The target is the bacterial protein Ribosome-binding factor A: MLDYKRTDRIGALMQREISDILQRQIKDPRVGFCTVTHVEVSNDLRHAKVRVSIMGDENQRQNSMAGLKNAAGFIRREIGQRLSLRYTPEIRFIRDKSVDYILTVDKLLKEIETEYGKGARVKKLY

The starting binder is a nanobody: QVQLVESGGGLVQAGGSLRLSCAASGSISSIWAAGWYRQAPGKERELVAAINSNGNTIYADSVKGRFTISRDNAKNTVYLQMNSLKPEDTAVYYCNFQDGGNVYIINSPDAYWGKGTPVTVSS

Computed backbone of the complex, before any changes:
């Protein structure tokens, strides 16, 4: 139970920070249209599976996955700094084919309106 | 602070066309990405099309070949050309802008949203 809650919290934090890094710091033109849907951190905190929903045709999706794989080291280093981790999990991107991004739009808008007056804009929804 | 003004919606018969516009004013950076979403009554808001700062585009399967997203960087404006409209395209259409980003983040929490422009397609 305790280890479960810790890994879930680290996963949620990583999900928010990875999304921000992708939007603001990734310049690789191969990475186009995506959202981070979930981050699963291993119990030993050494590995993280980062699930991403990727839109586009087959070529665009393949290019986005290649760009994400190439950026994994940079993203890992940035996460370690942002979260002040002694050891940052190694990151692997895994494609997620779910439709969660539709539901996230409405939930994100409501959560932003609720949290905006408290300065919690960087907090993620779901 | 960024304000978005959508225009171009309205009533149109099936098979017709509409062009939506969404202009950003205020303090938006020179690097931005944008998308169009729609919400029909009783339905959840869904992504229709998006364009990143590099000009790359994506479309929902339901609109491919009929809708075209485009941008005018000098005017900080994104457009949605909607052709061969069907009654199922009836919805309120919302634009969003994301400050920064070669990568368009679907459902980004930092996006700016327009108020929406209604589109009705009659049979």
């Amino acid at each position: 139970m305790l280890d479960y809650k810790r890994t879930d919290r680290i996963g949620a934090l990583m999900q928010r920070e990875i999304s921000d890094i992708l939007q603001r710091q990734i310049k690789d033109p191969r990475v186009g249209f995506c959202t981070v849907t979930h981050v699963e951190v291993s119990n030993d905190l050494r590995h993280a599976k980062v699930r991403v929903s990727i839109m586009g045709d087959e070529n665009q999706r393949q290019n986005s996955m290649a760009g994400l794989k190439n950026a994994a080291g940079f993203i890992r280093r940035e996460i370690g700094q942002r979260l002040s981790l002694r050891y940052t999990p190694e990151i692997r991107f895994i494609r997620d084919k779910s439709v969660d991004y539709i539901l996230t739009v409405d939930k994100l808008l409501k959560e932003i309106e609720t949290e905006y007056g408290k300065g919690a804009r960087v907090k993620k929804l779901y | 602070q960024v304000q978005l003004v959508e225009s171009g919606g309205g009533l149109v018969q099936a098979g017709g066309s509409l062009r939506l516009s969404c202009a950003a004013s205020g303090s938006i950076s020179s690097i931005w990405a944008a998308g169009w979403y729609r919400q029909a009554p009783g339905k959840e808001r869904e992504l229709v099309a998006a364009i990143n700062s590099n000009g790359n585009t994506i479309y929902a399967d339901s609109v491919k070949g009929r809708f075209t997203i485009s941008r005018d960087n000098a005017k900080n404006t994104v457009y949605l050309q909607m052709n061969s409209l069907k009654p199922e395209d009836t919805a309120v259409y919302y634009c969003n802008f994301q400050d920064g980003g070669n990568v368009y983040i679907i459902n980004s929490p930092d996006a700016y949203w327009g108020k929406g422009t209604p589109v009705t397609v009659s049979s």

Residues are numbered sequentially along each chain, not by an antibody scheme. The site includes the target's helical S19, D20, L22, Q23 and R24, a loop from I26 to G32, strand residues F33, C34, T35 and M55, and Q60 on another helix. The nanobody's CDR3 lies along the first helix and pairs backbones with the strand, while CDR2 rests on target F33. All structures and outcomes here are computed, not measured, and real binding may differ. Each trial edits the working design, the best so far, and is compared with it.

Is binding preserved, improved, or reduced following N56->L and D110->P?

Prediction: Greatly reduced, with no reliable pose. In the working design, CDR2's N56 touches target F33, and CDR3's D110 forms a salt bridge with target R24, despite lying near the like-charged D20. Proline cannot make that bridge and restricts the backbone, which may matter, though the leucine could also be responsible.

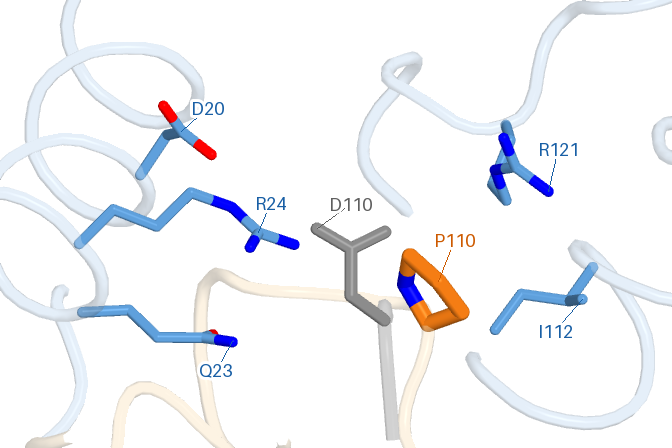
D110->P is overlaid on the earlier pose near target D20, Q23 and R24, with the old side chain gray, the new one orange and target residues blue. Here and below, any dashes link polar atoms that lie close in one sampled model; some don't hold up in repeat predictions, and the text doesn't count them.

Is binding gained or reduced with G101->N and N102->E in CDR3?

Prediction: Sharply reduced, and the model cannot place the binder with confidence. G101 makes a backbone hydrogen bond with target Q23, while N102 only grazes the target's loop. Losing glycine's flexibility or adding a charge could each upset this stretch.

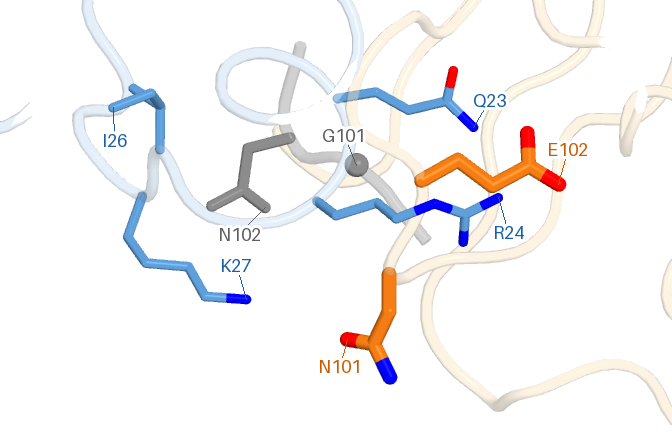
G101->N and N102->E are overlaid on the earlier pose beside target Q23, R24, I26 and K27.

How do Y104->V and P109->I in CDR3 affect this binder?

Prediction: It probably underperforms the working design. Y104 lies against target F33 and pairs its backbone with G32 and C34. Valine keeps none of this, merely brushing target C34 and T35 in a shifted pose. P109 has no steady contact, and isoleucine adds little. The lost ring and strand pairing are the likelier cause.

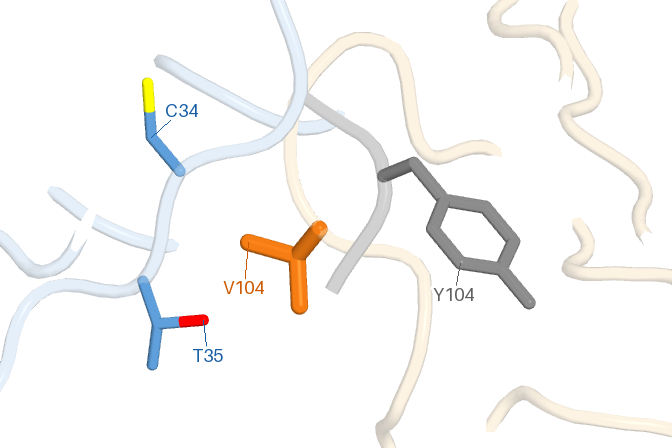
Y104->V appears near target C34 and T35, with the old binder overlaid on the new pose.

Is binding preserved, improved, or reduced following G101->Q and Y104->M?

Prediction: Reduced. Methionine retains the tyrosine's backbone pairing and contact with target F33. Glutamine leans on target Q23 but loses the glycine's backbone bond to it. The pose moves, and binder L47 and I105 leave target M55 and L22. Keeping the strand pairing does not appear to be enough.

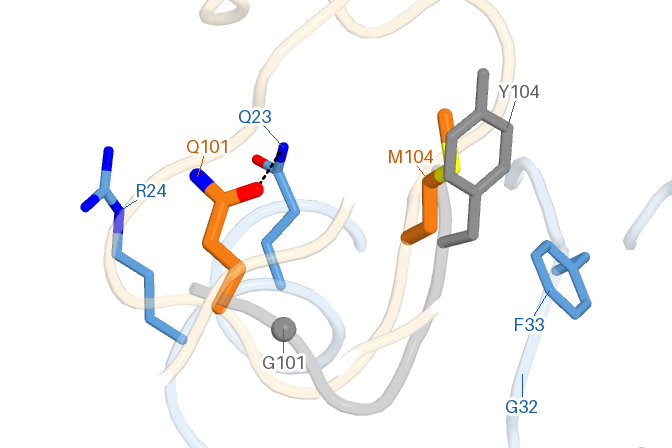
G101->Q and Y104->M are shown with target Q23, R24, G32 and F33.

Is binding gained or reduced with T57->S in CDR2 and I105->L in CDR3?

Prediction: Reduced. Leucine keeps the isoleucine's contacts with target L22 and Q23 and also reaches S19 and C34. However, serine loses the hydrogen bond from the T57 backbone to target Q60, and in the shifted pose binder D99 releases target Q23. These losses may outweigh the wider packing.

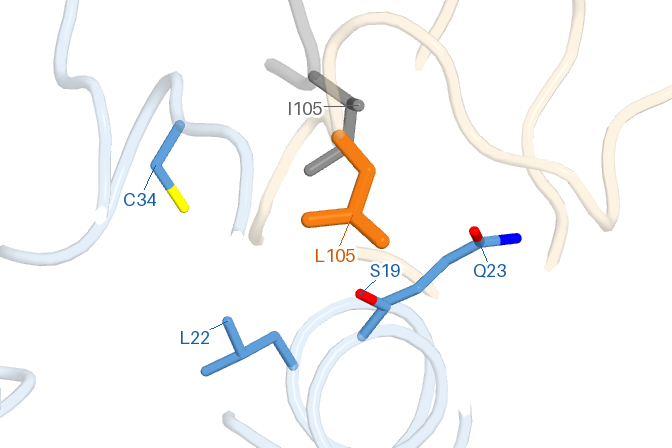
I105->L is shown among target S19, L22, Q23 and C34.

How do N54->L in CDR2 and I106->Q in CDR3 affect this binder?

Prediction: It likely falls short of the working design. Leucine settles against target P29, which N54 hardly reaches. I106 covers target C34, T35 and M55 and pairs its backbone with C34, whereas glutamine keeps only the M55 contact and a backbone bond to T35. The pose shifts, suggesting that a polar side chain suits this largely nonpolar patch less well.

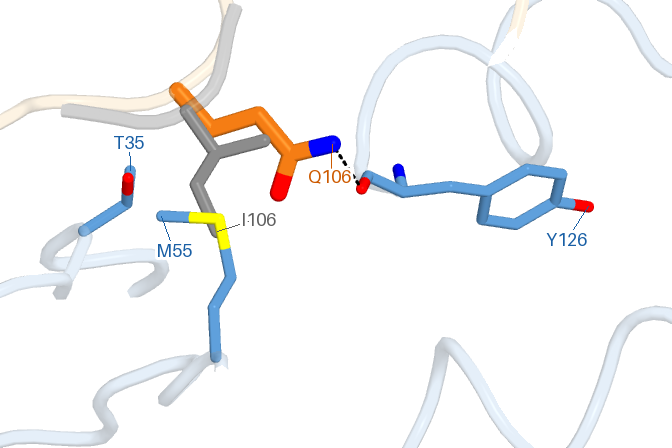
I106->Q appears beside target T35 and M55, with the old binder overlaid on the new pose.

Is binding preserved, improved, or reduced following I58->Y, N102->V, Y104->I and N107->Y?

Prediction: Greatly reduced, leaving no dependable pose. CDR2's I58 sits on target F33 and M55, where tyrosine might be too bulky, and isoleucine at 104 removes the ring beside target F33. Binder N102 and N107 make only glancing contacts. With so many edits, none can be singled out.

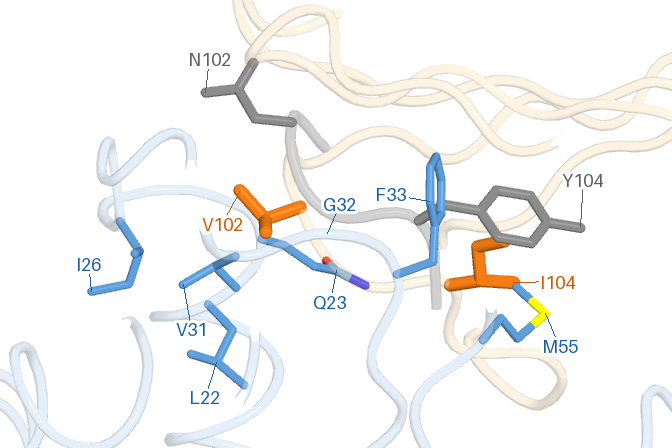
N102->V and Y104->I are shown with target L22, Q23, I26, V31 and F33.

Is binding gained or reduced with G101->N and P109->K?

Prediction: Reduced. Asparagine keeps the backbone bond to target Q23, and residue 109, previously free, bonds through its backbone to target R121. But the pose moves, pulling binder V103 off target I26 and V31, and that lost hydrophobic packing may be the cost. Since G101->N allows a pose here, it seems not to explain the second trial's collapse alone.

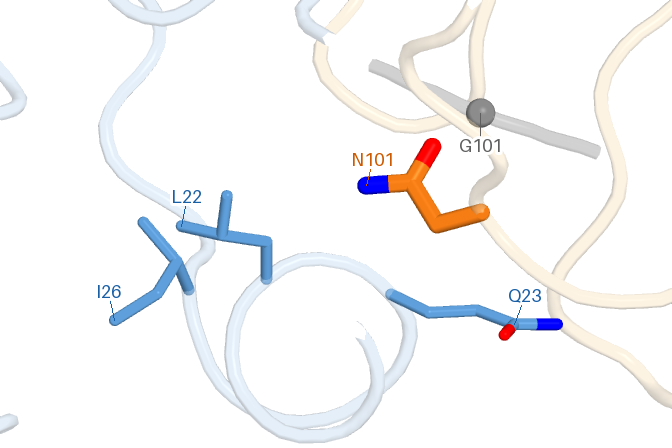
G101->N is shown near target L22, Q23 and I26.

How do I58->A and Y104->F affect this binder?

Prediction: It probably matches the working design, which stays as it is. Alanine still reaches target F33 and M55. Phenylalanine keeps a ring against target F33, although its backbone now pairs with that residue instead of G32 and C34. Neither the isoleucine's bulk nor the tyrosine's hydroxyl appears essential.

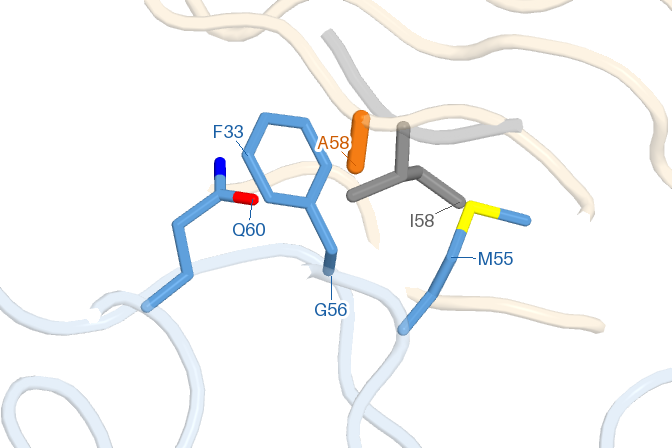
I58->A is shown with target F33, M55, G56 and Q60.

Is binding preserved, improved, or reduced following N52->R and N56->E in CDR2?

Prediction: Improved, and both edits enter the working design. Each asparagine simply rests on target F33, a contact both replacements keep. Arginine also lies along target G32 and donates hydrogen bonds to the backbone of P29 and V31, while glutamate hydrogen bonds to target Q60. The longer side chains seem to reach polar partners on either side of the ring, though their shares of the gain are unknown.

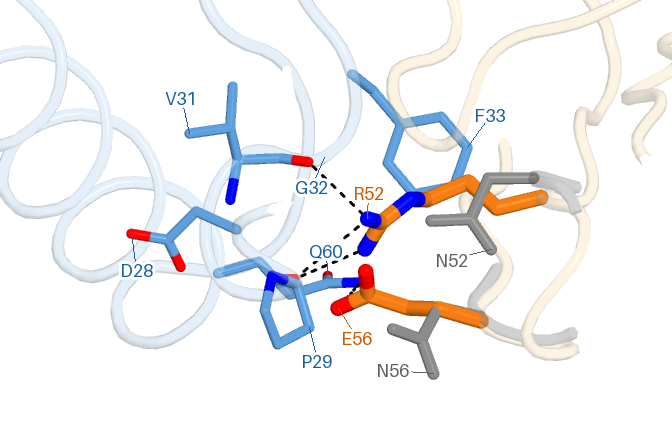
N52->R and N56->E are shown with target P29, V31, G32, F33 and Q60.

Is binding gained or reduced with Y104->F and I105->L?

Prediction: Gained, and both edits are carried forward. Phenylalanine preserves the tyrosine's contact with target F33 and its pairing with G32 and C34. Leucine adds target S19 to L22 and Q23, although binder I106 loses its backbone bond to target T35. Snugger nonpolar packing may help, but each edit has appeared earlier without a gain, so context seems to matter.

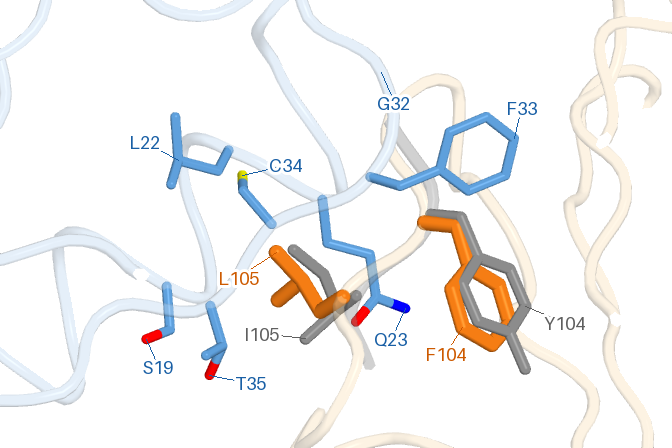
Y104->F and I105->L are shown with target S19, L22, Q23, F33 and C34.

How do E56->R and L105->I affect this binder?

Prediction: It probably underperforms the working design by a wide margin. Arginine gives up the glutamate's contacts with target F33 and Q60 and bonds to the backbone of P29 instead. Isoleucine loses only target S19. The charge reversal is the stronger suspect, since it abandons Q60 and brings a second positive charge to the loop that binder R52 already holds.

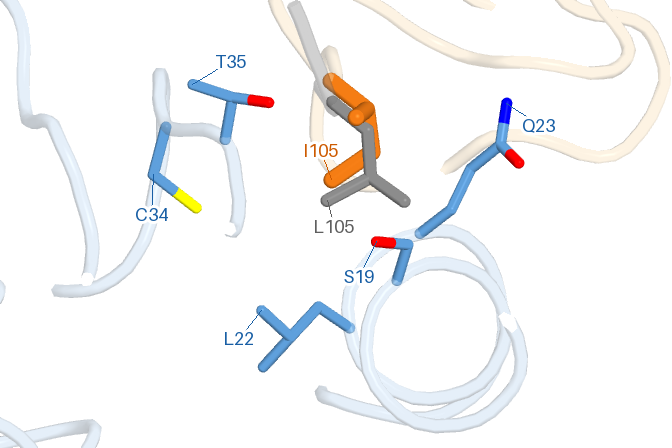
L105->I is shown with target S19, L22, Q23, C34 and T35.

Is binding preserved, improved, or reduced following A50->G, G100->F, N102->E and F104->W?

Prediction: Greatly reduced, with no trustworthy pose. Glycine removes the CDR2 methyl group touching target F33, and tryptophan may crowd that same residue. Phenylalanine adds bulk where G100 skims the target's helix. N102, now backbone bonded to target Q23, becomes acidic, as in an earlier variant that lost its pose. Any of these could contribute.

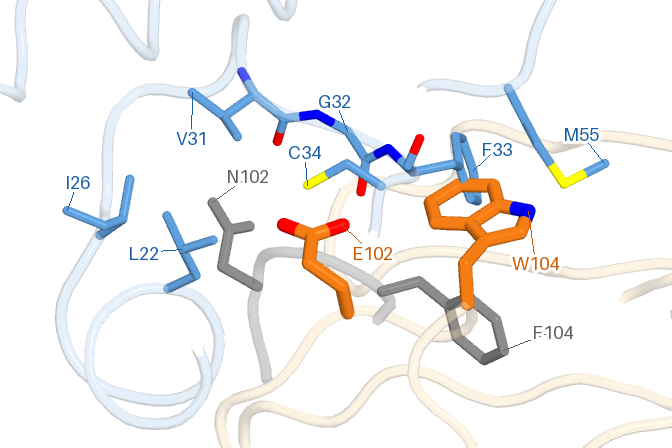
N102->E and F104->W are overlaid on the earlier pose near target I26, V31, G32 and F33.

Is binding gained or reduced with R52->A and E56->Y?

Prediction: Sharply reduced, and no convincing complex forms. Alanine cannot supply the arginine's hydrogen bonds to target P29 and V31, and tyrosine puts a bulky ring where glutamate bonds to target Q60. This fits the idea that the CDR2 pair anchors the binder, without showing which matters more.

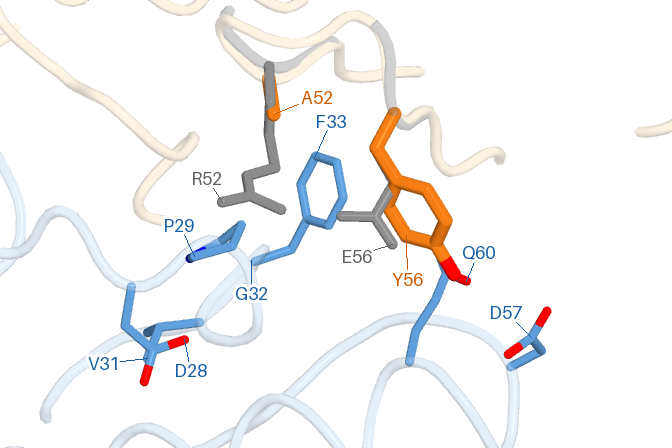
R52->A and E56->Y are overlaid on the earlier pose near target P29, V31, F33 and Q60.

How do I31->T, I58->A, D99->G and L105->I affect this binder?

Prediction: It probably outperforms the working design, and all four edits are kept. Residue 31, in CDR1, has no steady contact either way, and A58 still meets target F33 and M55. The backbone bond from residue 99 moves from target R24 to Q23, while binder N102 gains contact with target K27 and a hydrogen bond to the D28 backbone. Glycine may let CDR3 settle closer, though no edit is isolated. Isoleucine again gives up target S19, so its presence here points further to E56->R as the cause of the earlier drop.

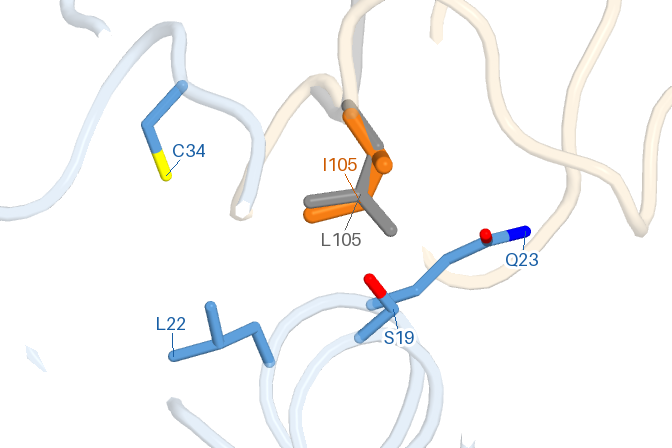
L105->I is shown beside target S19, L22, Q23 and C34.

Is binding preserved, improved, or reduced following A50->Y and Q98->S?

Prediction: Greatly reduced, and the binder's placement becomes uncertain. A50 sits directly against target F33, probably leaving little room for tyrosine. Serine may also be too short to keep the contact that CDR3's Q98 makes with target Q23.

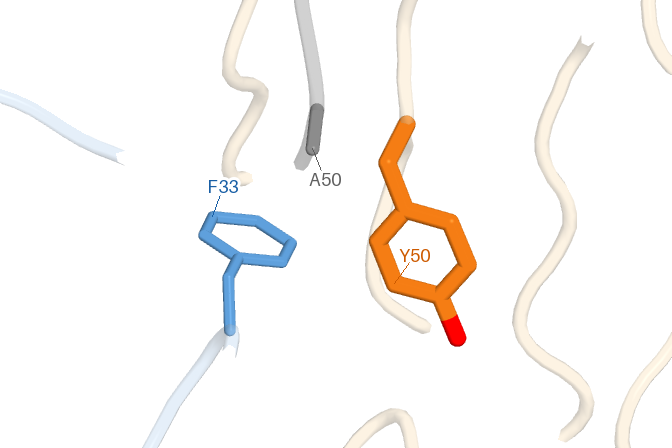
A50->Y is overlaid on the earlier pose next to target F33.

The best design overall carries I31->T, N52->R, N56->E, I58->A, D99->G and Y104->F. It has a confidently modelled interface and is predicted to bind far better than the start: QVQLVESGGGLVQAGGSLRLSCAASGSISSTWAAGWYRQAPGKERELVAAIRSNGETAYADSVKGRFTISRDNAKNTVYLQMNSLKPEDTAVYYCNFQGGGNVFIINSPDAYWGKGTPVTVSS

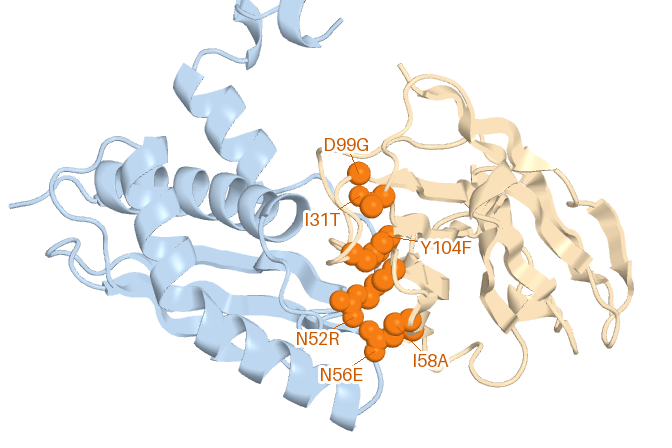
The final complex has the target in pale blue, the binder in pale orange and the side chains that differ from the start as orange spheres.

The predictions favor a binder that surrounds target F33, using a small alanine at 50, alanine or isoleucine at 58, and phenylalanine or tyrosine at 104. Binder residues 104 and 106 should pair their backbones with the target around G32 and C34. Aliphatic side chains suit the neighboring surface: V103 against target L22, I26 and V31, isoleucine or leucine at 105 against the helix, and I106 on the strand.

Around this core, the favored binder has R52 bonding to the target's loop backbone, E56 bonding to target Q60, N102 reaching the loop and D110 bridging to target R24, with glycines at 99 to 101.

The predictions argue against bulk at binder position 50, replacing G101, an acid at 102, a nonaromatic residue or tryptophan at 104, glutamine at 106, proline at 110, and disturbing the R52 and E56 pair. Each warning comes from edits made in combination, so it is a lead to test.